The target is carboxymethylenebutenolidase.

Target sequence: MQIELTARDGHRFSAYRTGPEDAARGLVVVQEIFGVNGHMRHVSDHFGALGYAVICPALFDRAERGVELGYAKEDVQRGLALRARIAEDAVLADIQAAADALPTGARRGIVGYCWGGTIAWWGATRMTGFSAAVGYYGGGIVASREATPNCPVQLHFGAEDHGIPLTDVEAIRAAQPGIEVFVYPDAGHGFACEERASFSAPNASVAAERTRIFLDKALPA

Starting binder sequence: RRRFEHLDPFSIRILEALIEQIQETIRRFRDGSISTEDAIREFAYLIEILQVLLNFLEEEEEEEQ

All structures and binding effects described here are computed, and would need confirmation by experiment.

The first round assesses a variant carrying Leu18Val and Glu48Tyr, whose predicted binding is far weaker than that of the starting design, which remains the running best. In that design, Leu18 on the binder's first helix only grazes target Ala84. Glu48, on the second helix, forms a salt bridge with target Arg83, lies against Gly139 and Gly140, and hydrogen-bonds to the Gly140 backbone. The variant cannot be placed reliably on the target. Replacing a well-connected carboxylate with a bulky neutral ring is the likelier cause, although the two edits are not separated.

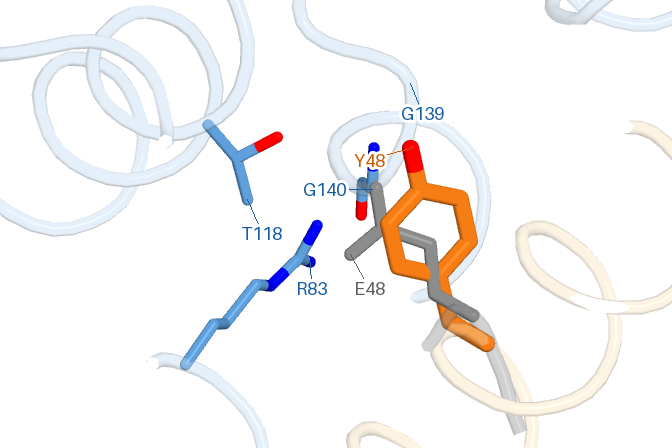
Glu48Tyr is shown near target Arg83, Thr118, Gly139 and Gly140, with the old side chain in gray, the new one in orange and target residues in blue. Throughout, dashed lines are the polar contacts of just the one model drawn; the text follows the consensus of the predictions, so the two can differ.

Carrying Ile49Asp, the binder is predicted to interact far more weakly than the running best, and the edit is dropped. Ile49, on the binder's second helix, rests against target Arg83 and Ala84, whereas the aspartate variant has no dependable bound arrangement. Even with an arginine nearby, the position appears to need nonpolar bulk, probably because burying a carboxylate strips it of water.

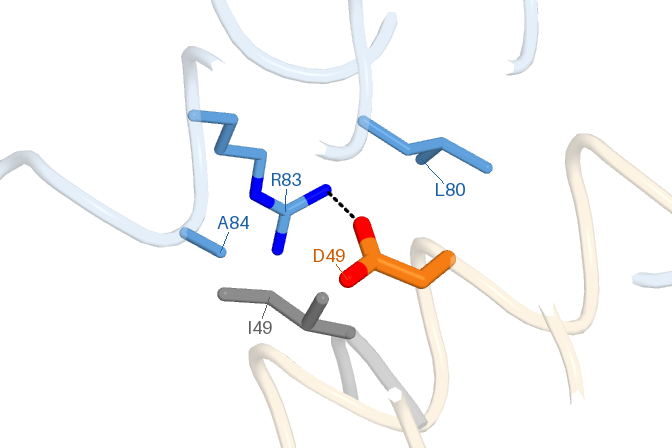
Ile49Asp is shown beside target Leu80, Arg83 and Ala84.

Taken on its own, Tyr45Trp appears in the prediction to disfavor binding strongly, and it is set aside. Binder Tyr45, also on the second helix, packs against target Glu88 and Trp122 and hydrogen-bonds to the backbone of Ile86. With tryptophan, no convincing complex emerges. The larger ring lacks the hydroxyl and may not fit the same space, so aromatic character alone seems insufficient.

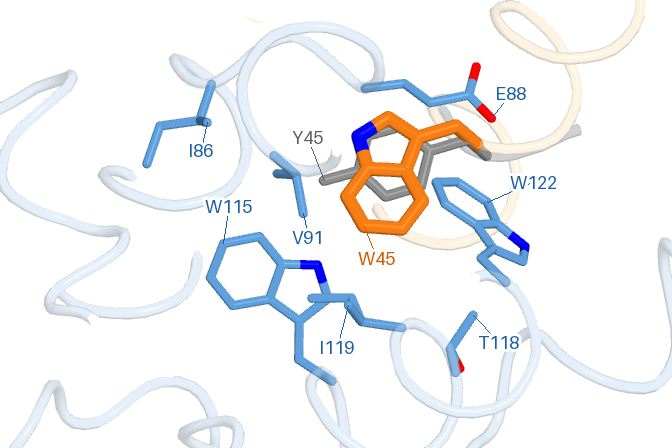
Tyr45Trp is shown among target Ile86, Glu88, Val91, Trp115, Thr118, Ile119 and Trp122.

In the next round, the Phe10Asp variant is predicted to bind more tightly than the running best, and takes its place. Both side chains, near the start of the binder's first helix, touch target Gln77. The new contacts arise elsewhere: binder Ser11 hydrogen-bonds to Gln77, and binder Glu60 packs against target Lys73 and forms a salt bridge with it. A small polar residue may suit this polar edge better than a phenyl ring, letting the helices settle differently.

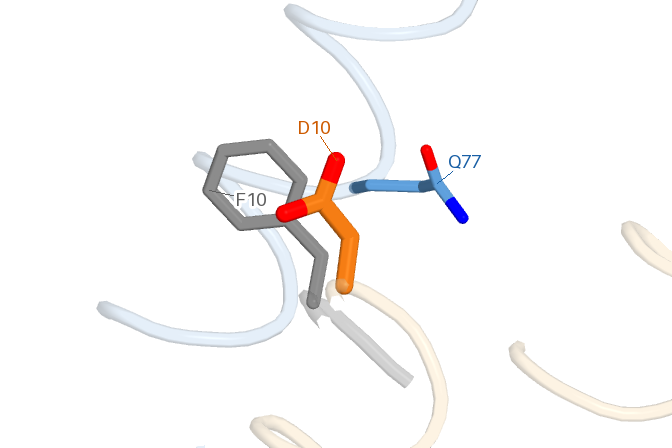
Phe10Asp is shown next to target Gln77.

When Gln51Arg is applied, the predicted strength of binding stays about the same, and the running best is retained. Position 51 lies on the binder's second helix, but neither glutamine nor arginine makes lasting contact with the target, so the added charge presumably has no partner.

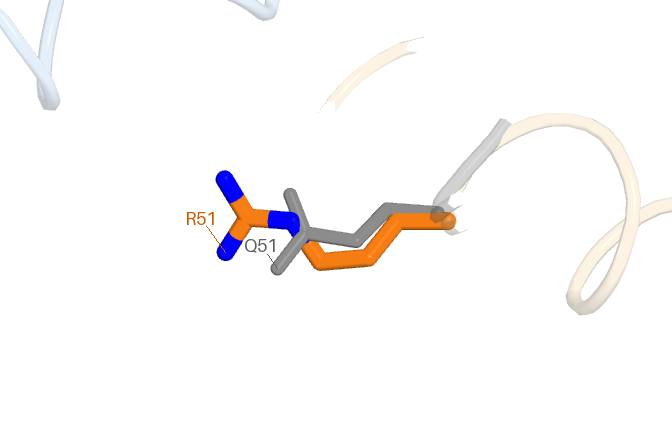
Gln51Arg is shown with no target residue close enough to be drawn.

For the variant combining Asp10His and Glu59Gln, computed binding is on par with that of the running best, and neither edit is kept. Binder His10 touches target Gln77 as aspartate does, while position 59 has no stable contact in either form. Binder Glu60 loses its packing and salt bridge with target Lys73 at no evident net cost, which cautions against crediting that pair with the earlier gain.

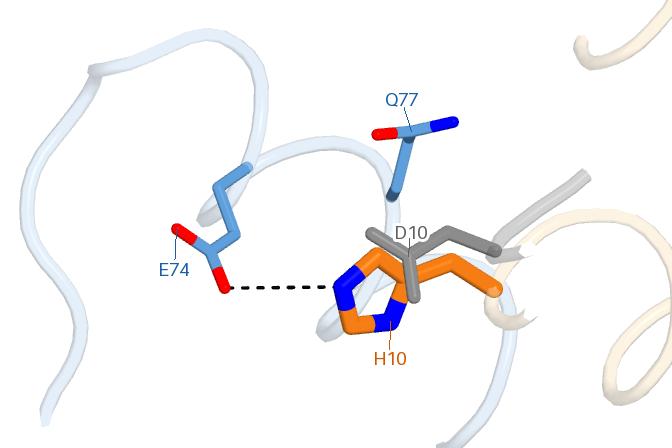
Asp10His is shown near target Glu74 and Gln77.

With Glu48Asp, the binder forms a weaker predicted interaction than the running best, so glutamate stays. Aspartate preserves the salt bridge to target Arg83 but loses the packing against Gly139 and Gly140 and the hydrogen bond to the Gly140 backbone. Charge alone is apparently not enough: glutamate's extra methylene seems to let one side chain reach both the arginine and the glycines.

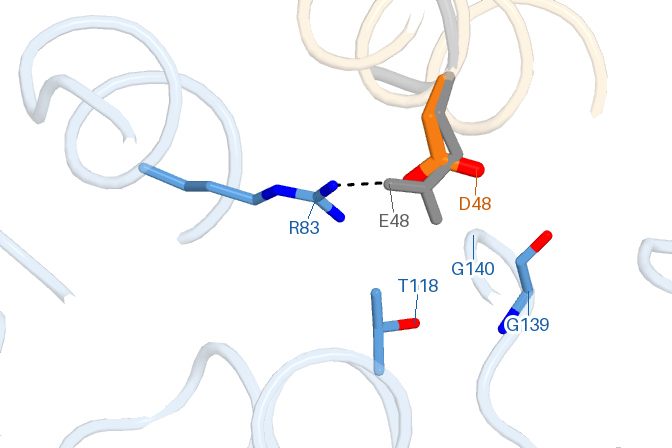
Glu48Asp is shown with target Arg83, Thr118, Gly139 and Gly140.

Taken together, Ile49Val and Phe56Leu appear to disfavor binding in the model, and both are discarded. Each shrinks a hydrophobic side chain on the binder's second helix. Val49 still touches target Arg83 but no longer Ala84, and Leu56 keeps target Lys73 and Gln77 but loses Val76. Binder Glu48 also stops packing against target Gly140. Thinner nonpolar coverage plausibly explains the decline, though each edit's share is unknown.

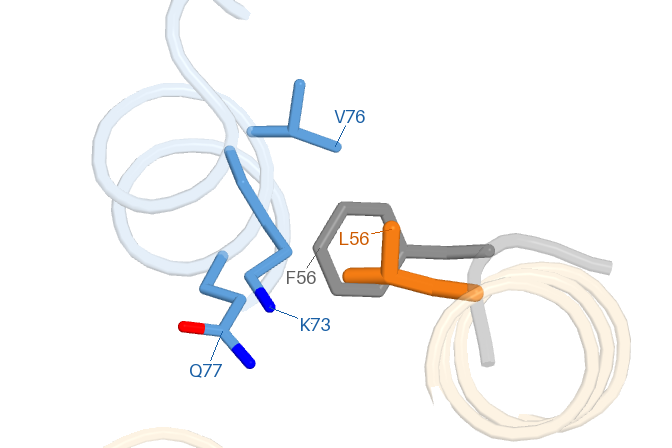
Phe56Leu is shown beside target Lys73, Val76 and Gln77.

The Arg28Gly variant is expected to bind less tightly than the running best and is not pursued. Arg28, on the binder's first helix, forms a salt bridge with target Asp89 in the starting design but only brushes it in the running best, and glycine makes no sustained contact. Binder Tyr45 loses a hydrogen bond to target Trp115, while an unfavorable approach of binder Glu42 to Asp89 disappears. So faint a direct contact hardly explains the result, which may reflect the loss of positive charge near Asp89 or glycine's tendency to destabilize helices.

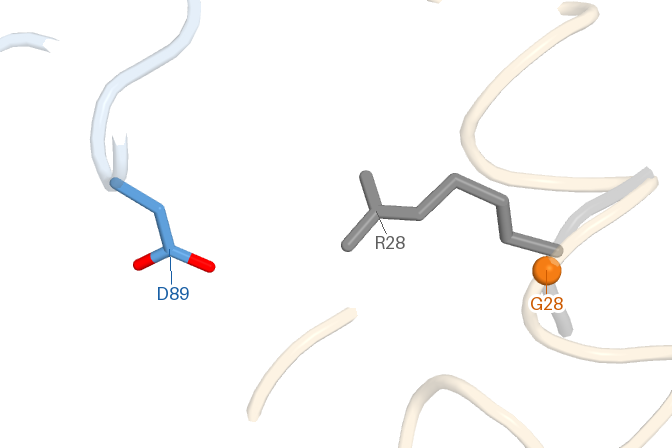
Arg28Gly is shown near target Asp89.

When Ile14Lys and Glu60Gln are applied, binding is predicted to weaken sharply, and the running best stands. Beforehand, Ile14 on the binder's first helix packs against target Leu80 and Ala81, and binder Glu60 pairs with target Lys73; afterwards, the binding geometry is uncertain. Since the Glu60 contact has already proved dispensable in one variant, suspicion falls on placing a long, charged lysine against a nonpolar patch, although that edit is not tested alone.

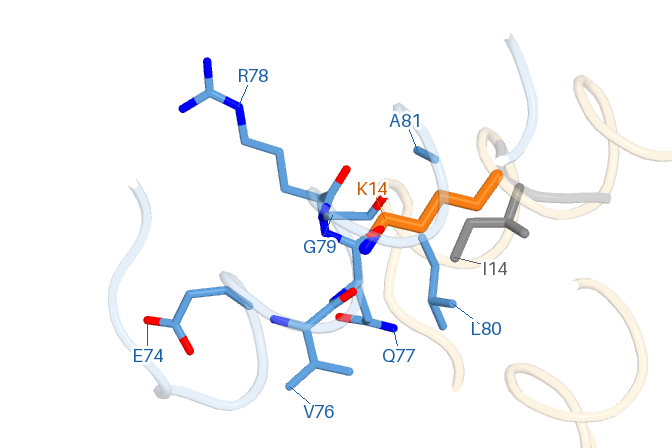
Ile14Lys is shown, with the variant laid onto the earlier design's pose, among target Glu74, Val76, Gln77, Arg78, Gly79, Leu80 and Ala81.

The next variant pairs Arg13Ala with Glu42Gln, and its predicted binding is stronger than that of the running best, so both edits are carried forward. Position 13, on the binder's first helix, has no persistent target contact before or after. On the second helix, Glu42 sits near the like-charged target Asp89, whereas neutral Gln42 packs against target Ala87 and hydrogen-bonds to the Glu88 backbone. Binder Tyr45 exchanges its hydrogen bond to target Trp115 for one to the Arg83 backbone. Relief of repulsion is an attractive explanation, but a contribution from Arg13Ala cannot be excluded.

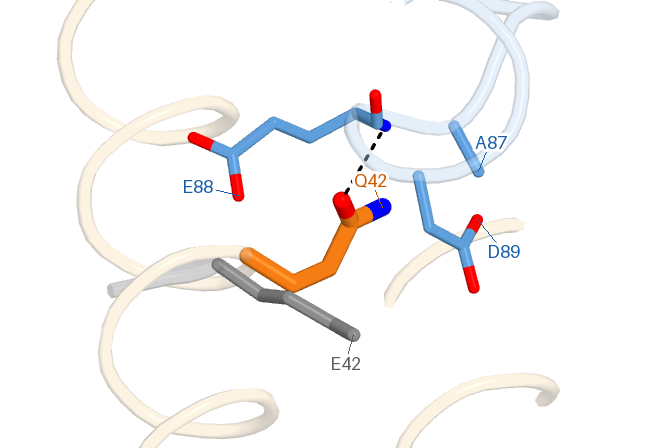
Glu42Gln is shown with target Ala87, Glu88 and Asp89.

Carrying Arg28Lys, the binder forms a modelled interaction that roughly matches that of the running best, which keeps its arginine. Binder Arg28 now forms a salt bridge with target Asp89, and lysine does the same. Read alongside the glycine variant, this suggests that either long, positively charged side chain serves.

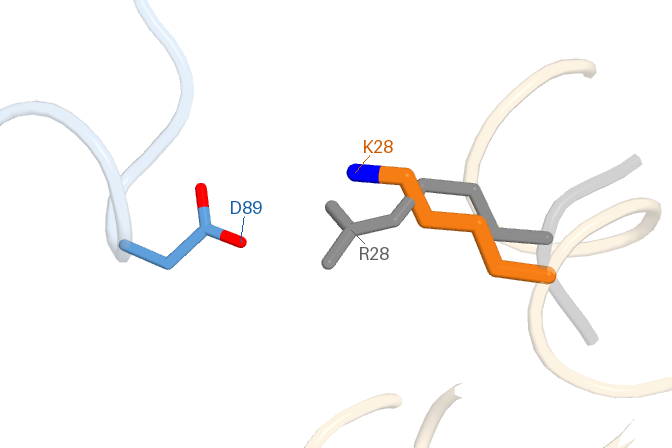
Arg28Lys is shown next to target Asp89.

By itself, Glu48Leu is predicted to disfavor binding, and it is not adopted. Leucine still touches target Gly139 but gives up the salt bridge to Arg83 and both the packing and the hydrogen bond at Gly140. Together with the aspartate and tyrosine variants, this implies that binder position 48 needs glutamate's combination of charge and reach.

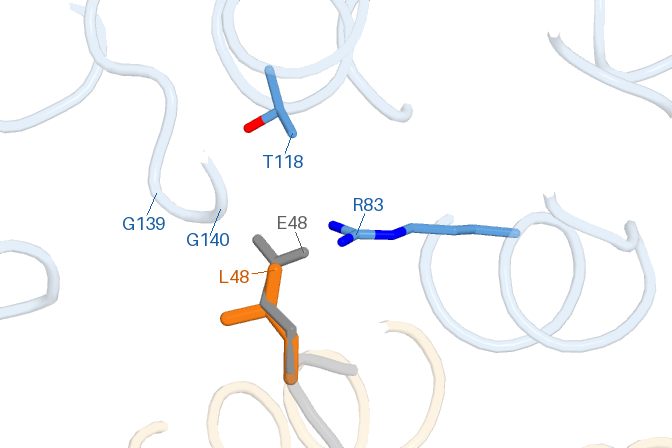
Glu48Leu is shown with target Arg83, Thr118, Gly139 and Gly140.

The Ile14Thr variant is computed to bind more tightly than the running best and replaces it. Binder Ile14 packs against target Gln77, Leu80 and Ala81; threonine keeps the Leu80 contact and hydrogen-bonds to the Ala81 backbone. Along the binder, Asp8 gains packing against target Gln77, Asp10 reaches target Arg78, and Gln21 hydrogen-bonds to the backbone of target Ala84, although Ser11 loses its bond to Gln77. Smaller than isoleucine and offering both a methyl and a hydroxyl, threonine may let the first helix sit closer.

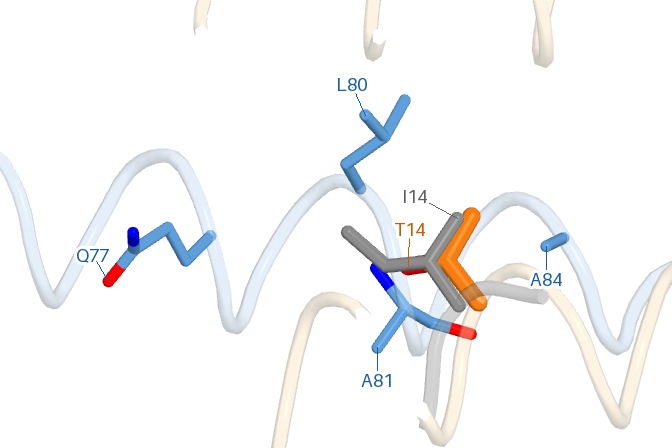
Ile14Thr is shown beside target Gln77, Leu80, Ala81 and Ala84.

When Ser11Tyr and Thr14Leu are introduced, predicted binding weakens greatly, and the running best is unchanged. Binder Ser11 scarcely meets target Gln77, while tyrosine packs against it and forms a hydrogen bond. Binder Leu14 touches target Leu80 and Ala81 but lacks threonine's backbone hydrogen bond. Meanwhile, binder Asp8 loses both its hydrogen bond and its packing with Gln77, and binder Asp10 loses target Arg78. The added bulk may displace the start of the first helix, though neither edit can be singled out.

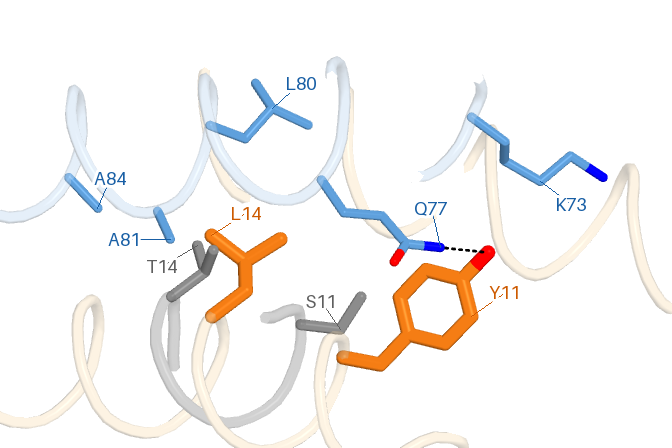
Thr14Leu and Ser11Tyr are shown near target Lys73, Gln77, Leu80, Ala81 and Ala84.

The best design overall carries Phe10Asp, Arg13Ala, Ile14Thr and Glu42Gln. It is predicted to bind far more strongly than the starting design, through a confidently modelled interface.

Final binder sequence: RRRFEHLDPDSIATLEALIEQIQETIRRFRDGSISTEDAIRQFAYLIEILQVLLNFLEEEEEEEQ

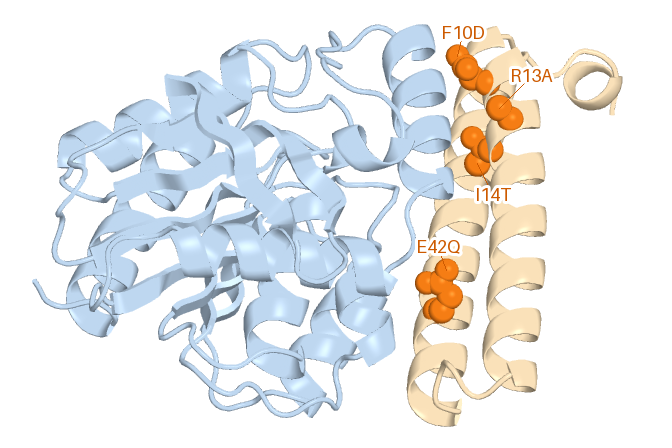
The whole final complex is shown with the target in pale blue, the binder in pale orange and the side chains that differ from the start as orange spheres.

Against this target, the predictions favor a binder whose second helix keeps three anchors: tyrosine at 45, against target Trp122 and the backbone of Arg83 and Ile86; glutamate at 48, spanning target Arg83 and Gly140; and isoleucine at 49, against target Leu80, Arg83 and Ala84. Binder Val52, Leu53 and Phe56 extend the nonpolar face over target Leu80 and Val76, though Phe56 is probed only in a pair and the others not at all. On the first helix, the predictions favor threonine at 14, by target Leu80 and Ala81, and a polar residue such as aspartate at 10, by target Gln77. Near target Asp89, they favor arginine or lysine at binder position 28 and, probably, neutral glutamine at 42.

The changes they disfavor are tryptophan at binder position 45, a shorter or uncharged residue at 48, a negative charge at 49 and glycine at 28. On the evidence of paired edits, lysine at 14, added bulk at 11 and 14, and smaller side chains at 49 and 56 are also best avoided.